# Side-chain replacements in a nanobody against a tick globin

The target is a globin domain-containing protein from Ixodidae.

Target sequence: MGNSSSADSSLADTVTGLSNLEKQAIRDTWAWFKKQIRTSSVAIFVVLFLRYPEYQKMFPLFADHPTAELPKNPKMLAHSLTFAYAITSIVDRPVCLLEFSLRPTLDEPETVEELVRKLATAHAPRSPTMSTQFEHMGCAVVDVLGEKLGAAMTPTATAAWRKLFAFIVSTSAKVFEDAHVRNFSEVLAETASSAVPGSASGAVSPK

Starting nanobody, numbered sequentially along the chain: DVQLQASGGGSVQAGGSLRLSCVASQNIFDMVPVGWYRQVPGSQRERVALIFLSFTFLAGSVEGRFTISRDNAKNSIYLQMNNLKPEDSAVYYCRAYDDGGYWGQGTQVTVSS

Modelled complex:
Amino acid sequence: MGNSSSADSSLADTVTGLSNLEKQAIRDTWAWFKKQIRTSSVAIFVVLFLRYPEYQKMFPLFADHPTAELPKNPKMLAHSLTFAYAITSIVDRPVCLLEFSLRPTLDEPETVEELVRKLATAHAPRSPTMSTQFEHMGCAVVDVLGEKLGAAMTPTATAAWRKLFAFIVSTSAKVFEDAHVRNFSEVLAETASSAVPGSASGAVSPK
Amino acid sequence: DVQLQASGGGSVQAGGSLRLSCVASQNIFDMVPVGWYRQVPGSQRERVALIFLSFTFLAGSVEGRFTISRDNAKNSIYLQMNNLKPEDSAVYYCRAYDDGGYWGQGTQVTVSS
């Protein structure tokens, strides 16, 4: 962990593919995003749902609402904030006065991987094409960051965020593939007794 | 209550062009999605084009033929409709979802074959 902070800030870690320079660009741009986290996080979902109306139908709380009304919907705000806090947990350090020596989570790439695996596990039962949905979500995040930050969203920062989402998507795809195999096997094994969903719950990820 | 006034409709032959305008009584275009919907009698209204922030969203049936734009100084959005087809005939409504669901009168577009 943290070995990429020793000498060469351009050297990428072997888990996420992010260099220290790229990790810093992600943290700096996310810090700006958080200053307007309420409106910015809702904008991500509105852009996503306007691009892909079928994704909105996967959220029972919002399925029947016109997408253009969602910016005023308190349930949309709550869901969007939960999503933004999940990203924060991946890219930022925990805030604690007594633990201000804590390292940013991006400097612990194995921890990032486990957070992503936990997020993906919570989403695995929702859709057979969830990897594609994560990819489109990443594009919406990058685009809204660019809109909100303007020139502060440099080409380096843009590329860094795309690398982070590429890692999230590829890691999540492995979880989804494994979960589909395991769920099928578990259903066959449990057909004679009672059905209990095998998916993890209580993850930071939204519904 | 924000009022939206749509205009610019009319009759045109297939292949022709029209430009619709929508003027808002207040500047709302930076805060909520705003855009154009259309309705043929007996059918549900369908989304044609929206603008939100700097992003635009066009229905597949009009992509490549219609363009949405805005002019913040005039509190207006525009729908440029090129290569019109008879199936584009409808009443076109301008709507911002900050106004509680009122649609107004709309503007009729009729495309003859």
């Amino acid at each position: 962990m943290g070995n990429s902070s020793s000498a060469d800030s351009s050297l990428a870690d072997t888990v996420t593919g992010l260099s220290n320079l790229e990790k810093q660009a992600i943290r700096d741009t996310w810090a700006w995003f958080k200053k307007q986290i309420r409106t910015s996080s809702v904008a991500i979902f509105v852009v996503l749902f306007l691009r892909y109306p079928e994704y909105q139908k996967m959220f029972p709380l919002f399925a029947d609402h016109p997408t253009a009304e969602l910016p005023k919907n308190p349930k949309m705000l709550a869901h969007s904030l939960t999503f933004a806090y999940a990203i924060t947990s991946i890219v930022d350090r925990p805030v604690c006065l007594l633990e201000f020596s804590l390292r940013p989570t991006l400097d612990e790439p194995e921890t990032v991987e486990e957070l992503v695996r936990k997020l993906a596990t919570a989403h695995a039962p929702r859709s057979p094409t969830m990897s594609t949905q994560f990819e489109h979500m990443g594009c919406a995040v990058v685009d809204v960051l660019g809109e909100k930050l303007g020139a502060a969203m440099t080409p380096t920062a843009t590329a860094a965020w795309r690398k982070l989402f590429a890692f999230i998507v590829s890691t999540s795809a492995k979880v989804f593939e494994d979960a589909h195999v395991r769920n099928f096997s578990e259903v066959l094994a449990e057909t004679a007794s009672s059905a209990v969903p095998g998916s993890a719950s209580g993850a930071v990820s939204p519904k | 209550d924000v009022q939206l006034q749509a205009s610019g409709g009319g009759s045109v032959q297939a292949g022709g062009s029209l430009r619709l305008s929508c003027v808002a009584s207040q500047n709302i275009f930076d805060m909520v999605p705003v855009g154009w919907y259309r309705q043929v009698p007996g059918s549900q209204r369908e989304r044609v084009a929206l603008i939100f922030l700097s992003f635009t969203f066009l229905a597949g049936s009009v992509e490549g033929r219609f363009t949405i734009s805005r002019d913040n100084a005039k509190n207006s959005i525009y729908l440029q409709m090129n290569n019109l087809k008879p199936e584009d005939s409808a009443v076109y409504y301008c709507r911002a979802y900050d106004d509680g669901g009122y649609w107004g009168q709309g503007t009729q577009v009729t495309v003859s074959s």

All structures and changes in binding described here are computed predictions, not measurements.

## Round 1: F55Y

What happens when the binder's Phe55, in CDR2, becomes tyrosine?

Prediction: Computed binding goes down sharply. Phe55 nestles against target Val47, Asp143, Val144 and Glu147, whereas the variant has no reliable placement. The added hydroxyl may be hard to bury here. The starting design remains the current lead.

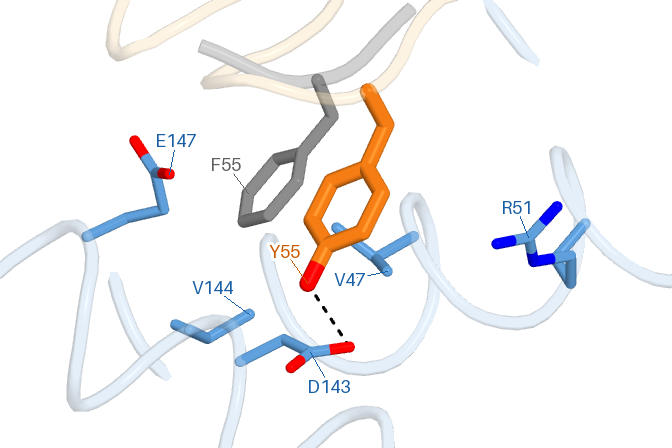
F55Y, with the old side chain gray, the new one orange, and target Val47, Arg51, Asp143, Val144 and Glu147 blue. These views use one predicted model apiece and draw its polar contacts as dashes; the text counts only contacts that most of the models share.

## Round 2: M31F and Y97F

How do phenylalanines fare at CDR1 position 31 and CDR3 position 97?

Prediction: Predicted affinity holds steady, and neither is kept. Met31 has no stable contact, and Phe31 only grazes target Pro71. Without its hydroxyl, the ring at 97 stays against target Glu69 and trades Ala68 for Lys72.

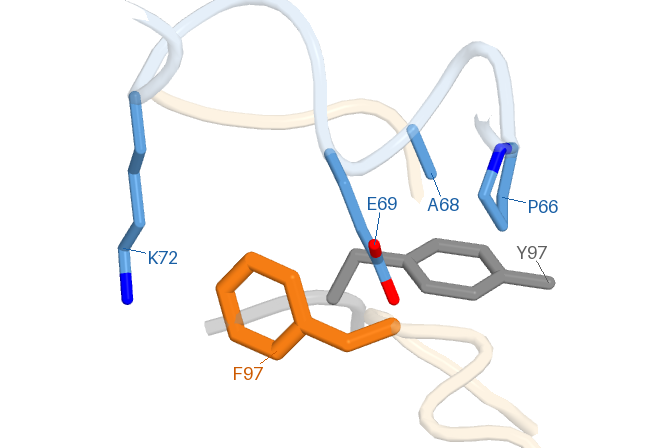
Y97F beside target Pro66, Ala68, Glu69 and Lys72.

## Round 3: F52W, F55Y and F57V

What if three CDR2 phenylalanines are replaced together?

Prediction: This is expected to hurt badly and is discarded. The original rings cover a largely nonpolar target patch including Ala43, Val46, Val47 and Leu50, and the variant cannot be placed with confidence. F55Y alone does similar damage, so the other replacements cannot be judged.

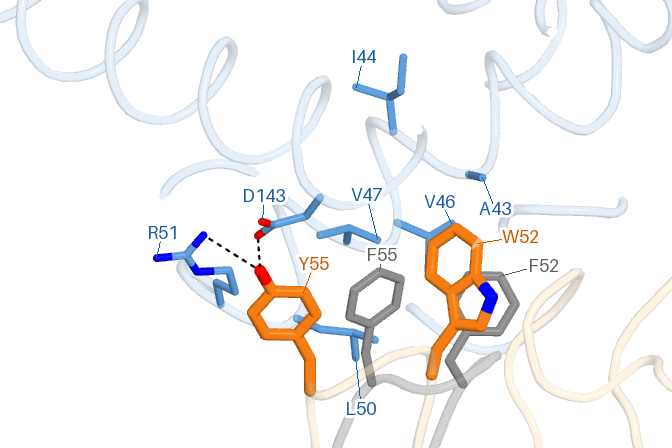
F55Y and F52W near target Ala43, Val46, Val47, Leu50 and Asp143.

## Round 4: S54P and R95N

What follows from proline at CDR2 position 54 and asparagine at CDR3 position 95?

Prediction: The pair is predicted to destabilize the complex greatly and is dropped. Ser54 hydrogen-bonds to target Glu147, while Arg95 brushes target Glu69. No dependable binding geometry remains, perhaps because proline cannot donate a hydrogen bond, though the lost positive charge could also matter.

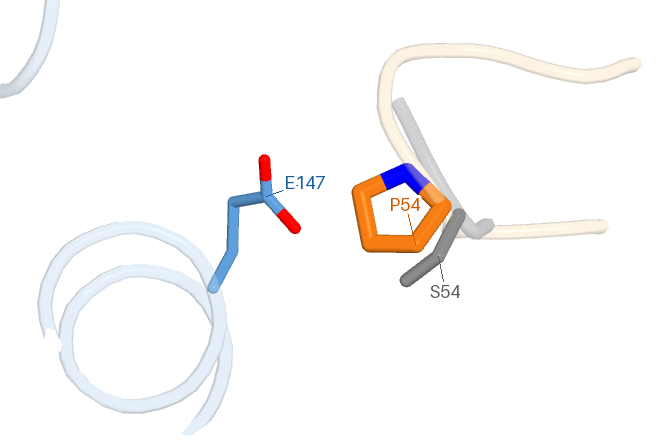
S54P beside target Glu147.

## Round 5: V32E and F55N

How does the design respond to polar residues at CDR1 position 32 and CDR2 position 55?

Prediction: Predicted affinity falls steeply, so the starting design stays. Val32 has no lasting target contact, but Phe55 lies against target Val47 and Val144, which a small amide would probably cover poorly. The variant's placement is uncertain, and the new charge may share the blame.

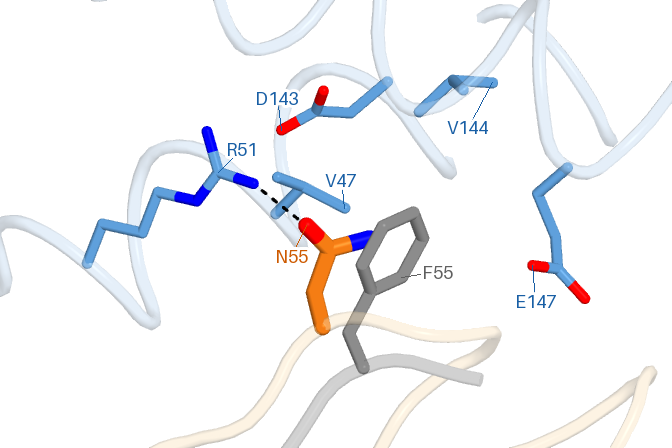
F55N among target Val47, Asp143, Val144 and Glu147.

## Round 6: I28F, M31F and L53Y

What do aromatic rings do at CDR1 positions 28 and 31 and CDR2 position 53?

Prediction: Computed binding goes up, and all three enter the current lead. Tyr53 keeps leucine's contact with target Glu147 and adds a hydrogen bond to Lys148, a plausible but unisolated source of the gain. Position 28 still makes no steady contact, Phe31 skims target Pro71, and binder Pro33 loses touch with target Leu50.

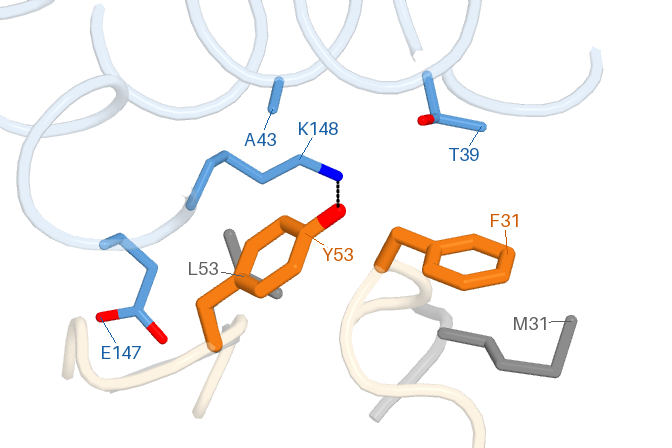
L53Y and M31F with target Thr39, Ala43, Glu147 and Lys148.

## Round 7: L58Y

Does tyrosine in place of CDR2 Leu58 matter?

Prediction: The predicted effect is neutral, and Leu58 stays. Neither side chain engages the target consistently, which probably explains the indifference.

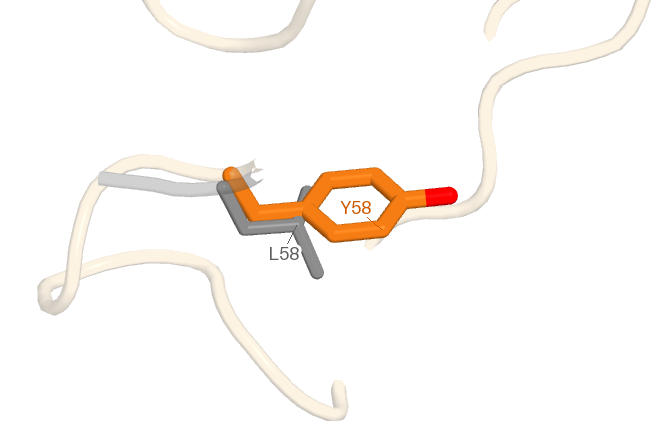
L58Y, with no target residue near enough to draw.

## Round 8: F52Y and Y53L

What if CDR2 takes tyrosine at 52 and returns to leucine at 53?

Prediction: Computed binding is about level, and the current lead stands. Tyr52 covers target Ala43, Val46 and Val47 as phenylalanine does. Leu53 keeps target Glu147 but loses the hydrogen bond to Lys148, while binder Pro33 regains target Leu50, possibly in compensation.

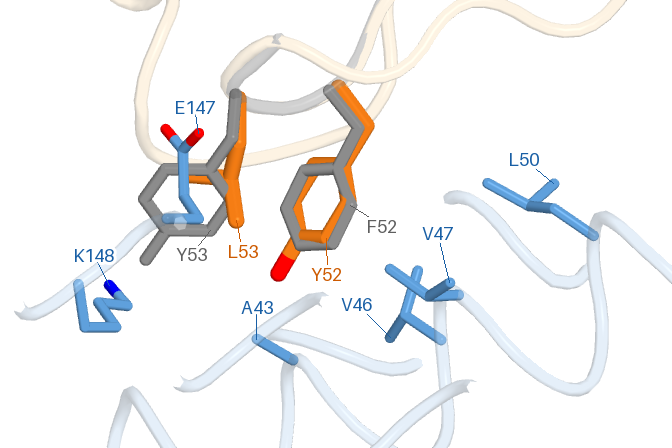
F52Y and Y53L with target Ala43, Val46, Val47, Glu147 and Lys148.

## Round 9: S54P, Y97I and D98N

How does proline at 54 fare alongside isoleucine at 97 and asparagine at 98 in CDR3?

Prediction: The predicted effect is strongly negative, and none is retained. In the current lead, Ser54 hydrogen-bonds to target Glu147 through backbone and side chain, Tyr97 leans on target Lys72, and Asp98 sits near the like-charged target Glu69. The variant finds no convincing position. Any relief of repulsion seems outweighed, with proline again a suspect.

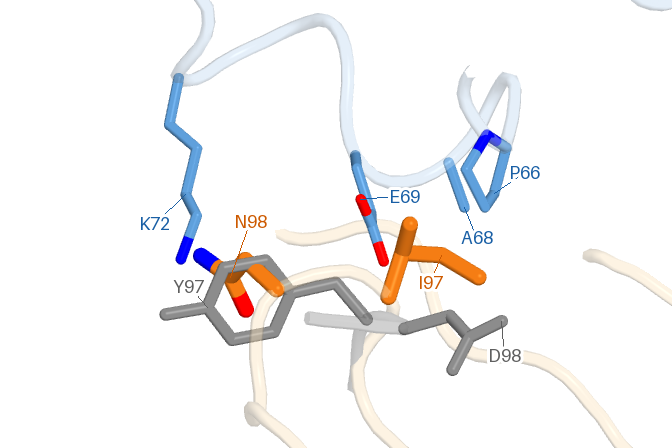
D98N and Y97I, laid onto the earlier design's pose, near target Pro66, Ala68, Glu69 and Lys72.

## Round 10: V32T and Y97F

What comes of threonine at CDR1 position 32 with phenylalanine at CDR3 position 97?

Prediction: The pair is expected to help, and both join the current lead. Thr32 lightly meets target Ala68, where valine has no steady contact. The ring at 97 shifts from target Lys72 to Ala68 and Glu69, and may fit there better without a hydroxyl. Round 2 also includes Y97F without a gain, so neither replacement earns sole credit.

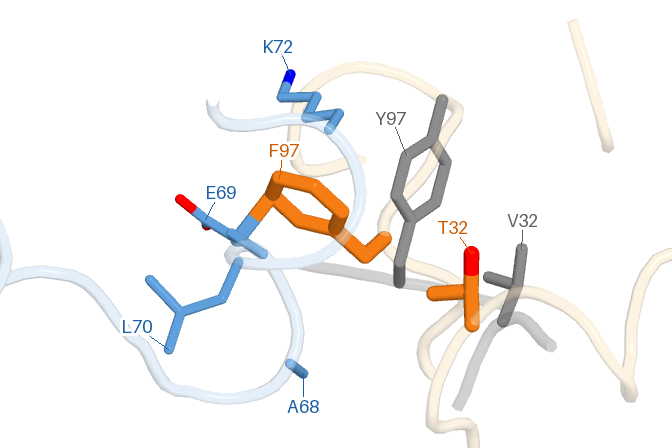
Y97F and V32T beside target Ala68, Glu69, Leu70 and Lys72.

## Round 11: F29S, F55R and F97Y

What happens with serine at 29, arginine at 55 and tyrosine at 97, one in each CDR?

Prediction: Computed binding goes far down, and the set is rejected. Phe29 has no regular contact, Phe97 rests on target Ala68 and Glu69, and the variant's contacts cannot be assigned. Arginine might seem suited to target Asp143 and Glu147, but Phe55 also touches target Val47 and Val144, which probably disfavor a charge.

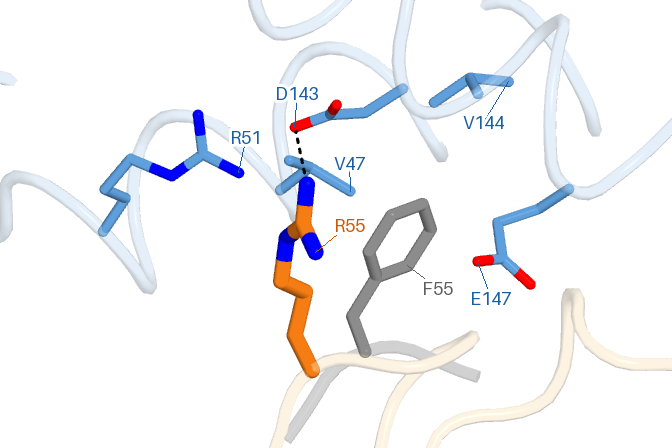
F55R among target Val47, Arg51, Asp143, Val144 and Glu147.

## Round 12: V34M

What does methionine do in place of CDR1 Val34?

Prediction: Predicted affinity rises, and Met34 joins the current lead. Neither residue steadily contacts the target, yet binder Phe31 now settles against target Thr39, Val42 and Pro71. The longer side chain may act indirectly, adjusting how the loop sits.

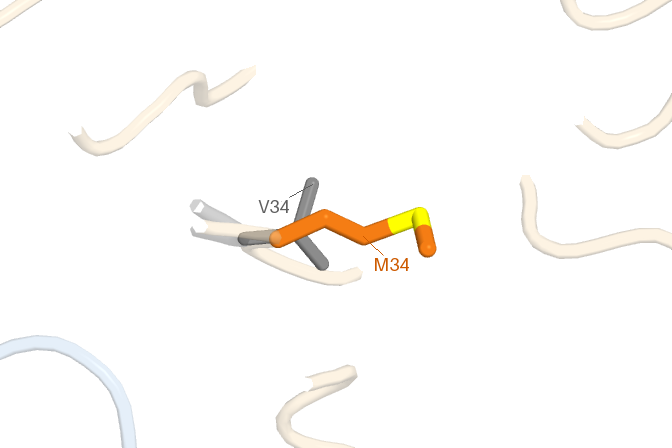
V34M, with no target residue close enough to show.

## Round 13: Y53L and G100R

How does leucine at 53 combine with arginine at CDR3 position 100?

Prediction: Predicted affinity falls a long way, so neither is adopted. Tyr53 now lies against target Ala43, Glu147 and Lys148 and hydrogen-bonds to the lysine, while leucine retains only Glu147. That loss may contribute. Position 100 has no stable contact either way, though replacing glycine could alter the loop.

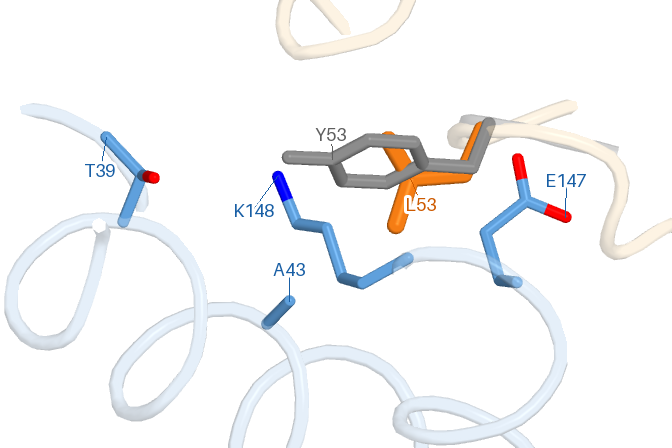
Y53L near target Thr39, Ala43, Glu147 and Lys148.

## Round 14: Y53L and L58Y

What if leucine at 53 is instead paired with tyrosine at 58?

Prediction: The combination is predicted to destabilize the complex severely and is set aside. Leu53 again gives up target Ala43 and Lys148, and position 58 stays uninvolved. Since L58Y alone is neutral in an earlier design, Y53L is the likelier cause.

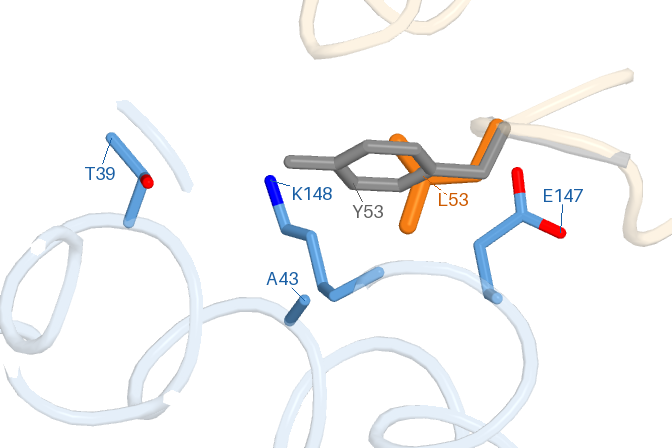
Y53L facing target Thr39, Ala43, Glu147 and Lys148.

## Round 15: F29S, Y53L and G101S

What about leucine at 53 with serines at CDR1 position 29 and CDR3 position 101?

Prediction: Computed binding is essentially unchanged, and the current lead is kept. Leu53 sheds the same contacts, and positions 29 and 101 have no steady ones before or after. However, binder Phe52 gains target Pro71, and binder Asp98 forms a salt bridge with target Lys72, which may offset the loss.

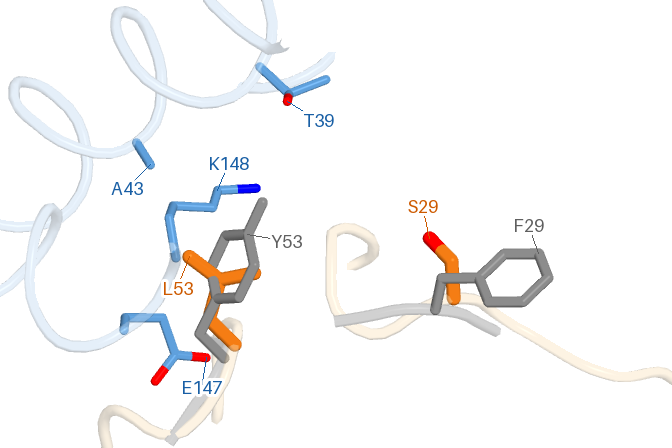
Y53L and F29S with target Thr39, Ala43, Glu147 and Lys148.

## The resulting design

The best design comes from round 12 and carries I28F, M31F, V32T, V34M, L53Y and Y97F. Its predicted binding is far better than that of the start, and its interface is modelled with confidence.

Final sequence: DVQLQASGGGSVQAGGSLRLSCVASQNFFDFTPMGWYRQVPGSQRERVALIFYSFTFLAGSVEGRFTISRDNAKNSIYLQMNNLKPEDSAVYYCRAFDDGGYWGQGTQVTVSS

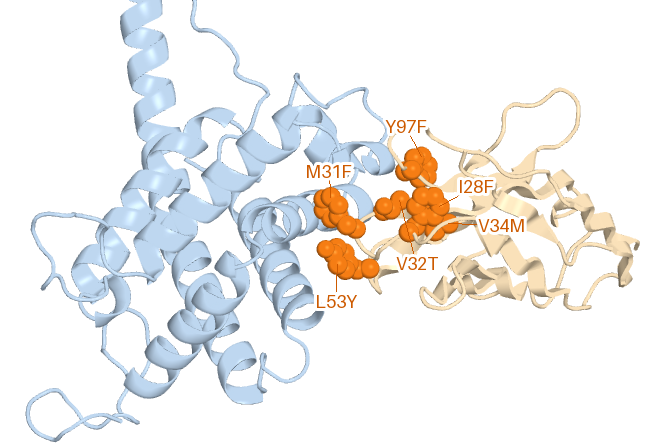
The whole final complex, with the target pale blue, the binder pale orange and side chains that differ from the start as orange spheres.

## What does this target want from a binder?

The predictions favor an aromatic CDR2 laid across the target's helices. Phe52 covers target Ala43, Val46 and Val47, and tyrosine appears tolerable there. Phe55 sits among target Val47, Asp143, Val144 and Glu147, while binder Leu50 and Phe57 meet target Leu50. Hydrogen bonds complete the patch, from Ser54 to target Glu147 and between Tyr53 and target Lys148. Tyrosine is the safer choice at 53, although some combinations accommodate leucine.

In the other loops, the favored design sets nonpolar Phe31 against target Thr39, Val42 and Pro71, apparently helped indirectly by Met34. Binder Pro33 and Phe97 meet target Ala68, and the positive Arg95 forms a salt bridge with target Glu69.

The predictions argue most clearly against polar or charged side chains at 55, where even tyrosine alone is costly. Proline at 54 also looks best avoided, though it appears only alongside other replacements.